# Designing an antibody Fv against an archaeal cofactor biosynthesis protein

The target was an archaeal dinitrogenase iron-molybdenum cofactor biosynthesis domain-containing protein, or possibly one domain of it. The binder was an antibody Fv.

Target sequence: MSVTRVAIGTIGNKGLHDQVSEAFAKAKTFTLVNIEDNKVKDVKVVKNPAASMTHGRGPVVVQALLDHNVKVVIGSEFGPGISAMFDKHRIHRMKVKAKTPVMDVVKEFAFSFLKLCID

Starting design: VH: QVHLVQSGAEVKEPGSSVTVSCKASGGSFGYYGYSWVRQAPGQGLEWMGGILPYLDTITSAQRFQGRVTFTADESTTTVYMDLSSLRSDDTAVYYCARAPEPDDDSTSDTLFGLLGSWGQGTLVTVSS VL: EIVMTQSPATLSLSSGERATLSCRASRSVDSVLAWYQQKPGQAPRLLIYDASNRATGFSARFAGSGSGTEFTLTISSLQSEDSAIYYCQQYHGSSPYTFGQGTKVEIK

Predicted structure:
């Protein structure tokens, strides 16, 4: 069993060529990356269902990511509410700077995430 | 605009191997998927697999697993396809192709499926 | 794997006529479908992506439509340079990314 789906909060629809958004729950899109045997297998971009909401984003975001079988989330900022919900569902969080290219995040993730999750 | 130039035609014996090269110029090299598609004489197109060099992501169609290898050389901006244990039904033109530039209007993403820029093709003939 | 079936095999029409090419997928590919044009002795060229988006360098005479399992390429006024083989291809989900067998368009 080596398939892990990672969600990155992203600015647009450019997938691997996109950039990390300012705050995870406020991201326009989530770029979903499947990692198998420490390598990127495929990428899918989905719209954040909470993007236009002013309040209550956390529960909506968490449910959407659960529906996509996401195990790891990567973003620049995570509020305390959404963090608690991720912890409850055993979804691991990684912080990266906003505007970091997704391509670089994924490359770094393959090395760092494997060590964190296996250990 | 990316430009893809492939190595020249090859004539091979059954059971041997072939390497086809595909040199990219005119764009960023390692940040896009490079795919390989073959076309037997008078036949349609068959997707074989590919490589995204920066991420070392490699995929191949199951029917070629164990016989095909995809590699890349950053210093020469070249991707390679190695096909081993050749047989007469491997006679085909082999194309490399690069994923197109993404845009904000796209609703799908793909590493290797969508083939924007194509090389000129390389005929590989396996003698019978 | 997803099987792509094109019809007709050959389409012979006069210059100025409208050509309609069909592509059917063995199961839904949503709108994740491309069309390629291949002229004799040349590599294929990406013509349509995501079922209906026209690639740079092709006239508005080319239009793609459809979703799910049924797709259509229309050439609204055939010109001599449109004589080619046209392939549809799905790139939905996991590999392999399969092509249809092609439709040859000829000008009478």
């Amino acid at each position: 069993m080596s398939v892990t789906r990672v969600a990155i909060g992203t600015i647009g629809n450019k997938g691997l060529h996109d950039q990390v958004s300012e705050a995870f729950a406020k991201a326009k899109t989530f770029t979903l990356v499947n990692i198998e045997d420490n390598k990127v297998k495929d990428v899918k971009v989905v719209k954040n269902p909470a993007a236009s909401m002013t309040h209550g984003r956390g529960p909506v975001v968490v449910q959407a990511l659960l529906d996509h079988n996401v195990k790891v989330v990567i973003g620049s900022e995570f509020g305390p509410g959404i963090s608690a919900m991720f912890d409850k569902h055993r979804i691991h969080r990684m912080k990266v700077k906003a505007k970091t290219p997704v391509m670089d995040v994924v490359k770094e993730f393959a090395f760092s995430f494997l060590k964190l999750c296996i250990d | 605009q990316v430009h893809l130039v492939q190595s020249g035609a090859e004539v091979k014996e059954p059971g041997s191997s072939v390497t086809v090269s595909c040199k990219a110029s005119g764009g960023s090299f390692g940040y896009y998927g490079y795919s390989w598609v073959r076309q037997a004489p008078g036949q349609g197109l068959e997707w074989m697999g590919g490589i995204l060099p920066y991420l070392d992501t490699i995929t191949s169609a199951q029917r070629f697993q164990g016989r095909v290898t995809f590699t890349a050389d950053e210093s020469t901006t070249t991707v390679y396809m190695d096909l081993s244990s050749l047989r007469s039904d491997d006679t085909a033109v082999y194309y490399c192709a690069r994923a197109p530039e993404p845009d904000d209007d796209s609703t799908s993403d793909t590493l290797f499926g969508l083939l924007g820029s194509w090389g000129q093709g390389t005929l590989v003939t396996v003698s019978s | 794997e997803i099987v792509m079936t094109q019809s007709p095999a050959t389409l012979s029409l006069s210059s100025g006529e409208r050509a309609t090419l069909s592509c059917r997928a063995s199961r839904s590919v949503d709108s994740v479908l491309a069309w390629y044009q291949q002229k004799p002795g040349q590599a294929p060229r990406l013509l349509i992506y995501d079922a209906s988006n026209r690639a740079t360098g092709f006239s508005a005479r080319f239009a793609g439509s459809g979703s799910g399992t049924e797709f259509t390429l229309t050439i609204s006024s055939l010109q001599s340079e449109d004589s080619a083989i046209y392939y549809c291809q799905q790139y939905h989900g996991s590999s392999p990314y399969t092509f249809g067998q092609g439709t040859k368009v000829e000008i009478k």

The site on the target comprised a loop (Asn13 to His17), a strand (Lys39 to Val43, plus Val45) and a helical face (Met103, Asp104, Val106, Lys107 and Phe111). Binder residues are marked VH or VL, and unmarked residues belong to the target. Numbering runs sequentially along each chain, not by an antibody scheme.

Each trial edited the best design so far, called the baseline, and was compared with it. All structures and changes in binding were computed, not measured.

## 1. VH Tyr32→Glu + VH Thr57→Gln + VH Ser106→Tyr

This variant scored far below the baseline. Originally, VH Tyr32 rested against His17, VH Thr57 hydrogen-bonded to the Val40 backbone, and VH Ser106 grazed Asn13. The edited Fv could not be placed reliably on the target, leaving no new contacts to show which edit was responsible.

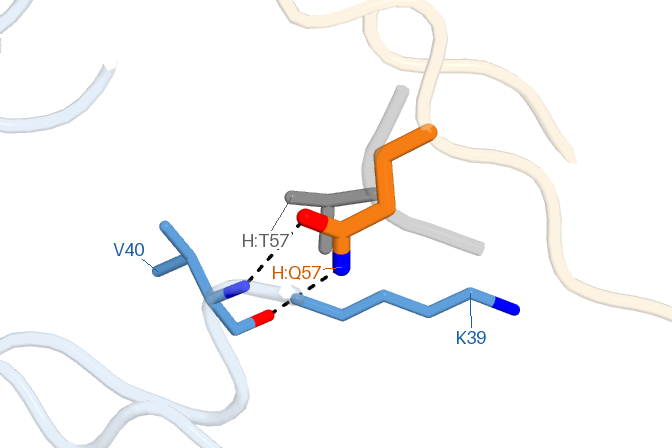
VH Thr57→Gln is shown near Lys39 and Val40, with the old side chain gray, the new one orange and the target's residues blue. Dashes in these pictures mark polar contacts in a single prediction; the discussion ignores those that don't recur across predictions.

## 2. VH Thr57→Val + VH Ser106→Leu

The pair was predicted to diminish binding. Valine resembles threonine in shape but has no hydroxyl, and VH Val57 lay against Val40 without the hydrogen bond. Nearby, VH Leu55 lost its contact with Val40, and the VH Asp56 backbone lost its bond to Lys39. VH Leu106 grazed Asn13 just as serine had, so the missing hydroxyl at VH 57 seemed the likelier cause.

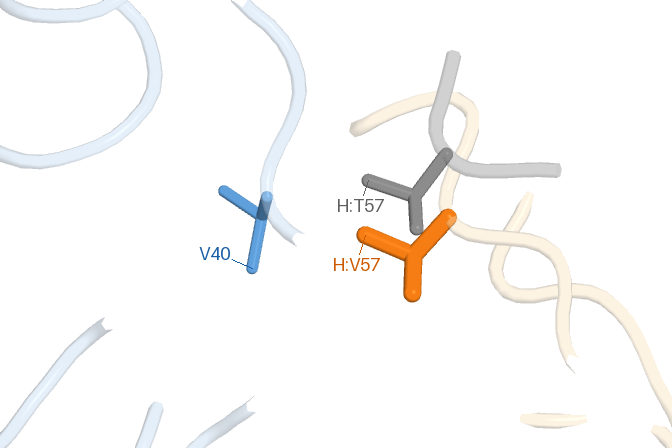
VH Thr57→Val is shown beside target Val40.

## 3. VH Asp109→Ala + VL His92→Tyr

These edits outperformed the baseline in silico and were carried forward. VH Asp109 had pressed against Val43, whereas alanine only brushed Gly15, Val43 and Val45. Neither residue at VL 92 made lasting contact, and the VH Asp56 backbone bond to Lys39 disappeared. Removing a charge from beside a nonpolar patch may have lowered the cost of shedding water, although neither edit was tested alone.

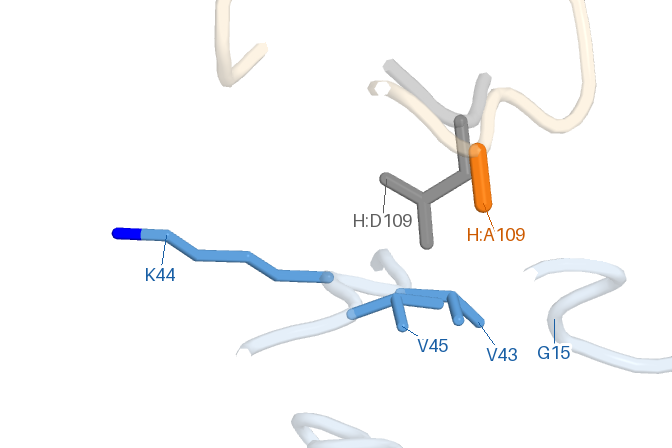
VH Asp109→Ala appears with target Gly15, Val43, Lys44 and Val45.

## 4. VH Leu111→Pro + VL Ser94→Asn

This combination was expected to hurt binding. VH Leu111 had nestled against Leu16, which proline hardly reached. VH Leu55 traded Val40 for Leu16, and VH Thr57 gained packing against Val40. VL 94 skimmed Asp42 both before and after. Proline's short, rigid ring probably covered this nonpolar patch less well than leucine.

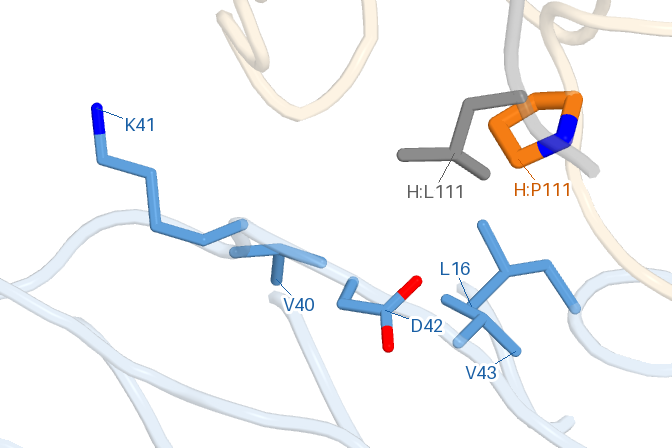
VH Leu111→Pro is drawn with target Leu16 and Val40 to Val43.

## 5. VH Leu55→Glu + VH Asp104→Glu

The variant underperformed badly in silico. VH Leu55 had sat among Val40, Met103, Val106 and Lys107, while VH Asp104 had made a backbone hydrogen bond to Asn13 and a salt bridge with Lys14. No dependable model of the new complex emerged. A carboxylate in the leucine's largely nonpolar pocket was a plausible cause, though the other edit could have contributed.

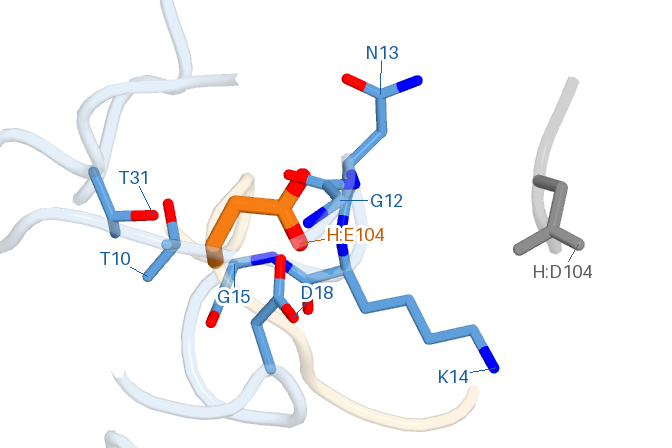
VH Asp104→Glu is shown near target Asn13, Lys14 and Gly15, with the variant laid onto the earlier design's pose.

## 6. VH Thr57→Leu + VH Ala109→Trp

Together these were predicted to diminish binding sharply. Where alanine had made only glancing contact, VH Trp109 spread over Lys14, Gly15, Leu16, Val43 and Val45 and hydrogen-bonded to the Lys14 backbone. VH Leu57 replaced the hydrogen bond to Val40 with nonpolar contact, and VH Leu55 lost its hold on that residue. The added surface may have failed to offset these losses, or the bulky indole may itself have fitted poorly.

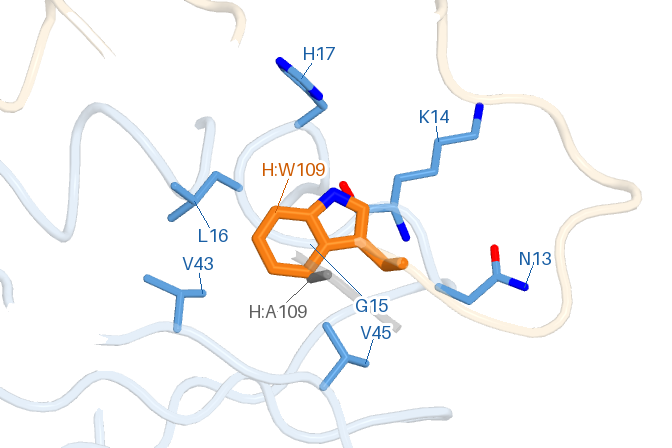
VH Ala109→Trp appears with target Asn13 to His17, Val43 and Val45.

## 7. VH Tyr31→His + VH Asp56→Glu + VH Leu115→Phe

This set was predicted to boost binding, and all three edits entered the baseline. VH Asp56 had scarcely reached Lys39, but glutamate, one methylene longer, formed a salt bridge with it, along with a backbone hydrogen bond. VH His31 kept tyrosine's backbone bond to His17 and its contact with Met103, while VH 115 stayed out of the interface. The new charge pair was the most visible explanation, although it was not isolated.

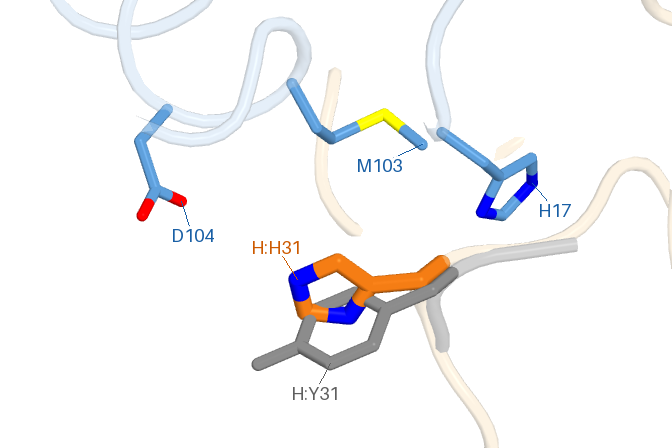
VH Tyr31→His is shown with target His17, Met103 and Asp104.

## 8. VH Thr57→Leu + VL Ser95→Asp

The design scored below the baseline. VH Leu57 again leaned on Val40 without bonding to its backbone, and VH Leu55 again lost contact there. The salt bridge from VH Glu56 to Lys39 also broke. VL 95 had no persistent contact in either form, which suggested that the threonine helped hold its loop against the strand.

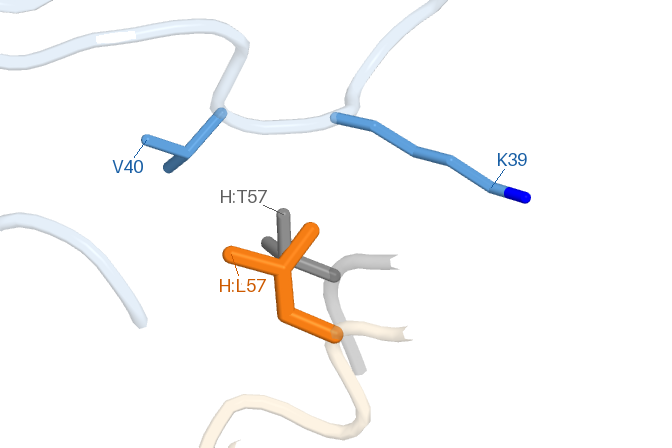
VH Thr57→Leu is drawn beside target Lys39 and Val40.

## 9. VH Tyr54→Phe + VH Pro102→Leu

These edits were expected to hurt binding greatly. VH Phe54 kept tyrosine's contacts with Met103 and Lys107 but, lacking the hydroxyl, lost the hydrogen bond to target Asp104. VH Pro102 had lain against Lys14 and His17, whereas leucine made only a backbone bond to Lys14.

The Fv also shifted on the target. VH Asp105 picked up Asn13, Lys14 and His17, while the VH Glu56 salt bridge and the VH Thr57 hydrogen bond were lost. Removing either the hydroxyl or proline's rigidity could have prompted the move.

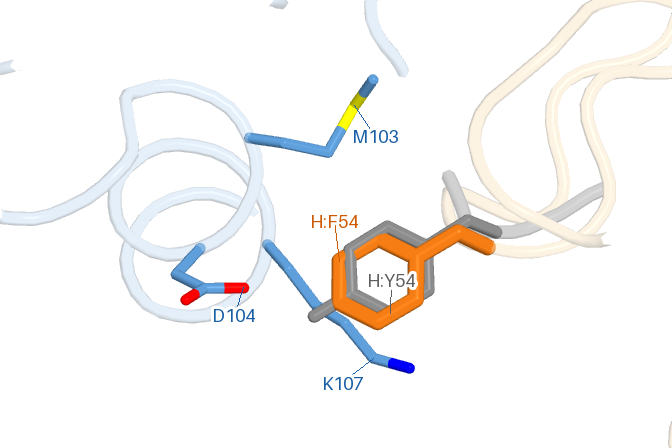
VH Tyr54→Phe appears with target Met103, Asp104 and Lys107.

## 10. VH Thr110→Val + VL Ser94→Asp

In silico, this pair underperformed the baseline. VH 110 gave up a faint contact with Val43, and the light touch of VL 94 moved from Asp42 to Lys41. Such marginal changes explained little, but VH Thr57 also lost its bond to the Val40 backbone, so the cost may have been indirect.

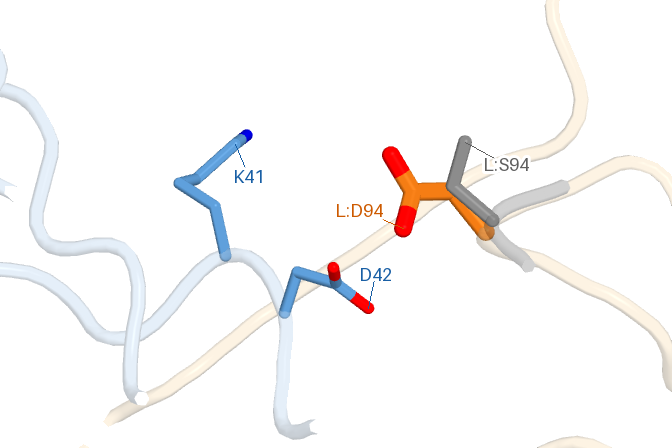
VL Ser94→Asp is shown near target Lys41 and Asp42.

## 11. VH Tyr54→Asp + VH Leu111→Met

The result scored far below the baseline. VH Tyr54 had engaged Met103, Asp104 and Lys107, but aspartate merely grazed Lys107. VH Met111 kept leucine's contacts with Asp42 and Val43 and exchanged Leu16 for Val40, while VH Leu55 gained Leu16. Losing the aromatic ring, and placing a negative charge near target Asp104, probably mattered most.

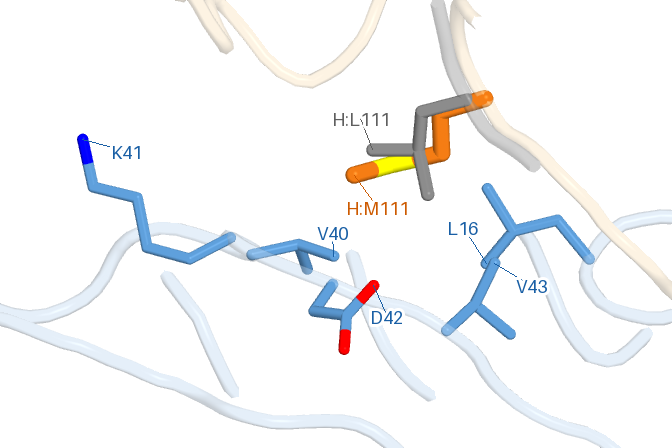
VH Leu111→Met is drawn with target Leu16 and Val40 to Val43.

## 12. VH Tyr54→His + VH Asp104→Val

This pairing was predicted to diminish binding severely. In the baseline, VH Tyr54 lay along the helical face, whereas VH Asp104 by now only brushed Asn13 and Lys14. The variant's placement was too uncertain to assign contacts. Histidine may have been too short to reproduce tyrosine's packing and its bond to target Asp104.

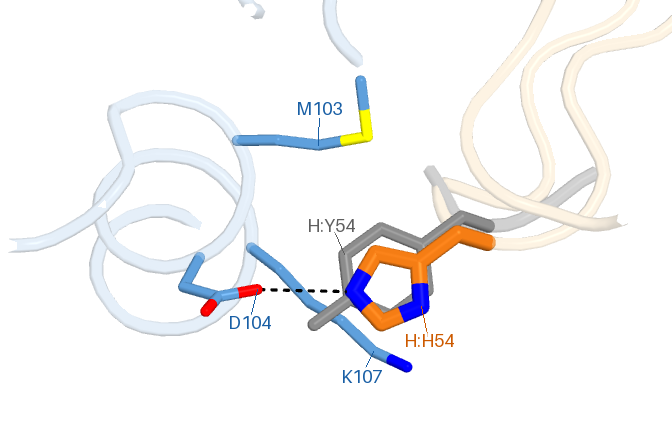
VH Tyr54→His is shown with target Met103, Asp104 and Lys107.

## 13. VH Glu56→Asp + VH Leu111→Trp

The variant underperformed in silico by a wide margin. Shortening VH 56 removed its salt bridge and backbone bond to Lys39. VH Trp111 added Val40 and Lys41 to leucine's contacts, and VH Leu55 gained Val106, but VH Thr57 lost its hydrogen bond. As in trial 6, broader tryptophan contact apparently did not make up for lost polar bonds along the strand.

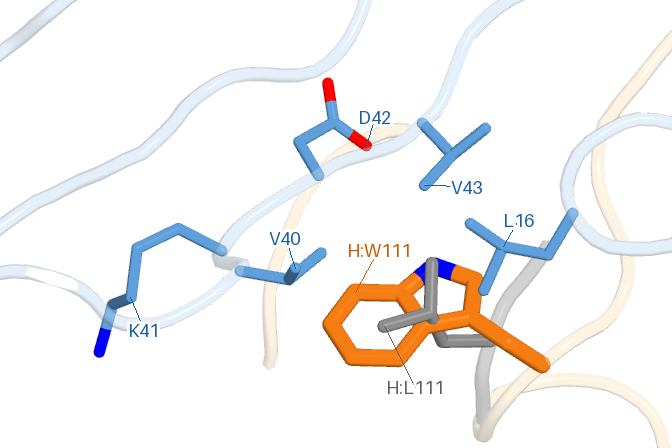
VH Leu111→Trp appears with target Leu16 and Val40 to Val43.

## 14. VH Pro100→Arg + VH Leu111→Ile

This design scored above the baseline and replaced it. VH Ile111 met Leu16, Asp42 and Val43, just as leucine had, and neither residue at VH 100 consistently touched the target. The contacts did not explain the gain. A subtler fit of isoleucine or a change in loop conformation remained possible.

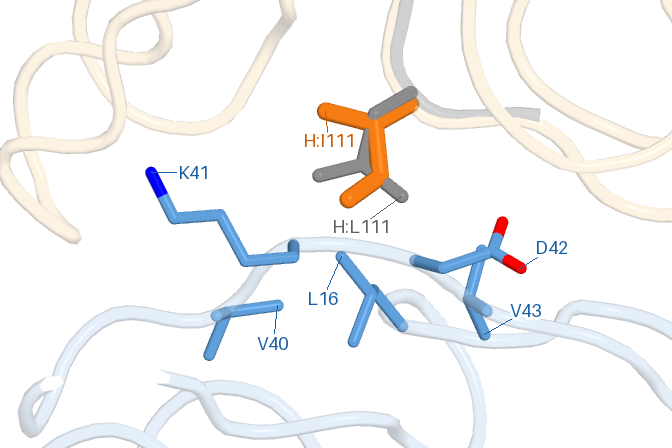
VH Leu111→Ile is shown beside target Leu16 and Val40 to Val43.

## 15. VH Asp104→Glu + VL Ser95→Asp

The pair scored about level with the baseline and was not kept. VH 104 went from skimming Lys14 to skimming Asn13, VL 95 still made no lasting contact, and VH Ile111 lost Leu16. This tolerance pointed toward VH Leu55→Glu and VH Thr57→Leu as the costly edits in trials 5 and 8, although the baselines differed.

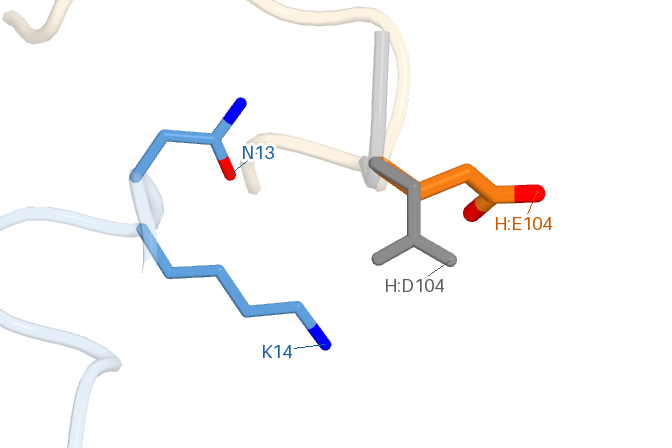
VH Asp104→Glu is drawn near target Asn13 and Lys14.

## 16. VH Tyr32→Lys + VH Leu55→Ile + VH Ser106→Ile

These edits were expected to hurt binding severely. Beforehand, VH Tyr32 rested on His17, VH Leu55 filled the pocket between strand and helix, and the VH Ser106 backbone bonded to Asn13. Afterward, no trustworthy bound arrangement was found. Losing the ring beside His17 or changing the branching in the pocket might have been responsible, but the three edits could not be separated.

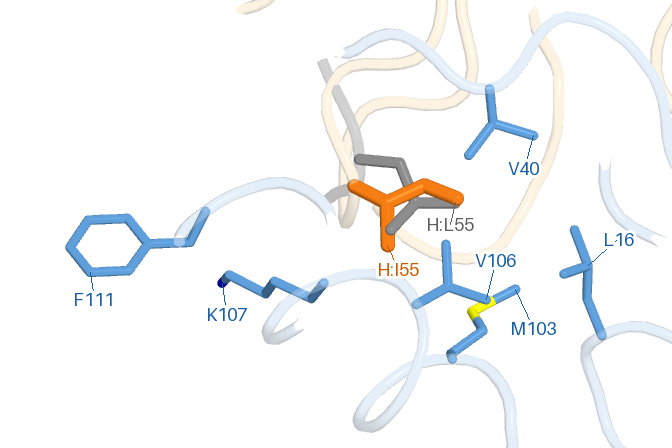
VH Leu55→Ile appears among target Leu16, Val40, Met103, Val106, Lys107 and Phe111.

## 17. VH Tyr54→Asp + VH Ile58→Tyr

This variant scored far below the baseline. VH Asp54 again reduced tyrosine's grip on the helix to a faint touch on Lys107, and the VH Glu56 salt bridge disappeared. VH Tyr58 made a backbone hydrogen bond to Lys41, which isoleucine had only grazed, and VL Ser94 gained one to Asp42. These additions seemed insufficient to replace the lost ring and charge pair.

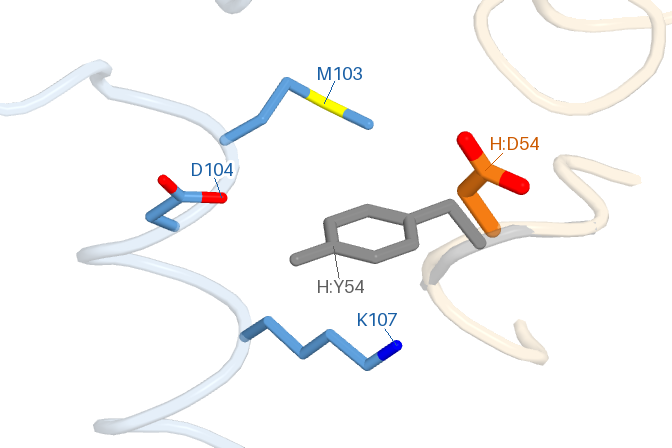
VH Tyr54→Asp is shown with target Met103, Asp104 and Lys107.

## The final design

The best design came from trial 14 and scored far above the start. It carried VH Tyr31→His + VH Asp56→Glu + VH Pro100→Arg + VH Asp109→Ala + VH Leu111→Ile + VH Leu115→Phe + VL His92→Tyr. Its interface was modelled with confidence, and VH supplied the sustained contacts.

Final design: VH: QVHLVQSGAEVKEPGSSVTVSCKASGGSFGHYGYSWVRQAPGQGLEWMGGILPYLETITSAQRFQGRVTFTADESTTTVYMDLSSLRSDDTAVYYCARAREPDDDSTSATIFGLFGSWGQGTLVTVSS VL: EIVMTQSPATLSLSSGERATLSCRASRSVDSVLAWYQQKPGQAPRLLIYDASNRATGFSARFAGSGSGTEFTLTISSLQSEDSAIYYCQQYYGSSPYTFGQGTKVEIK

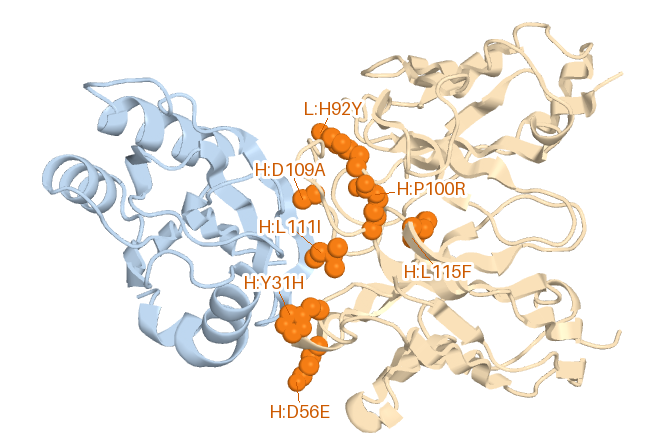
The whole final complex is shown with the target pale blue, the binder pale orange and the side chains that differ from the start as orange spheres.

## What this target wants from a binder

Because edits always came in groups, preferences at single positions remain inferences. The predictions favored an interface centered on the CDR-H2 loop, bridging helix and strand. VH 54 suited tyrosine, with its ring against Met103 and Lys107 and its hydroxyl bonded to target Asp104. VH 55 suited leucine in the pocket lined by Val40, Met103 and Val106. VH 56 suited an acid long enough to pair with Lys39, and VH 57 a threonine hydroxyl bonded to the Val40 backbone.

Around that core, the favored designs kept VH Tyr32 against His17 and VH Pro102 against Lys14 and His17. They placed a small, uncharged residue at VH 109 beside Val43, and a medium, branched, nonpolar one at VH 111 over Leu16, Asp42 and Val43.

The predictions argued against charge at VH 54 or VH 55, removal of the hydroxyl at VH 54 or VH 57, proline at VH 111, and tryptophan at VH 109 or VH 111. They favored preserving the bonds to helix and strand over gaining extra contact at their expense.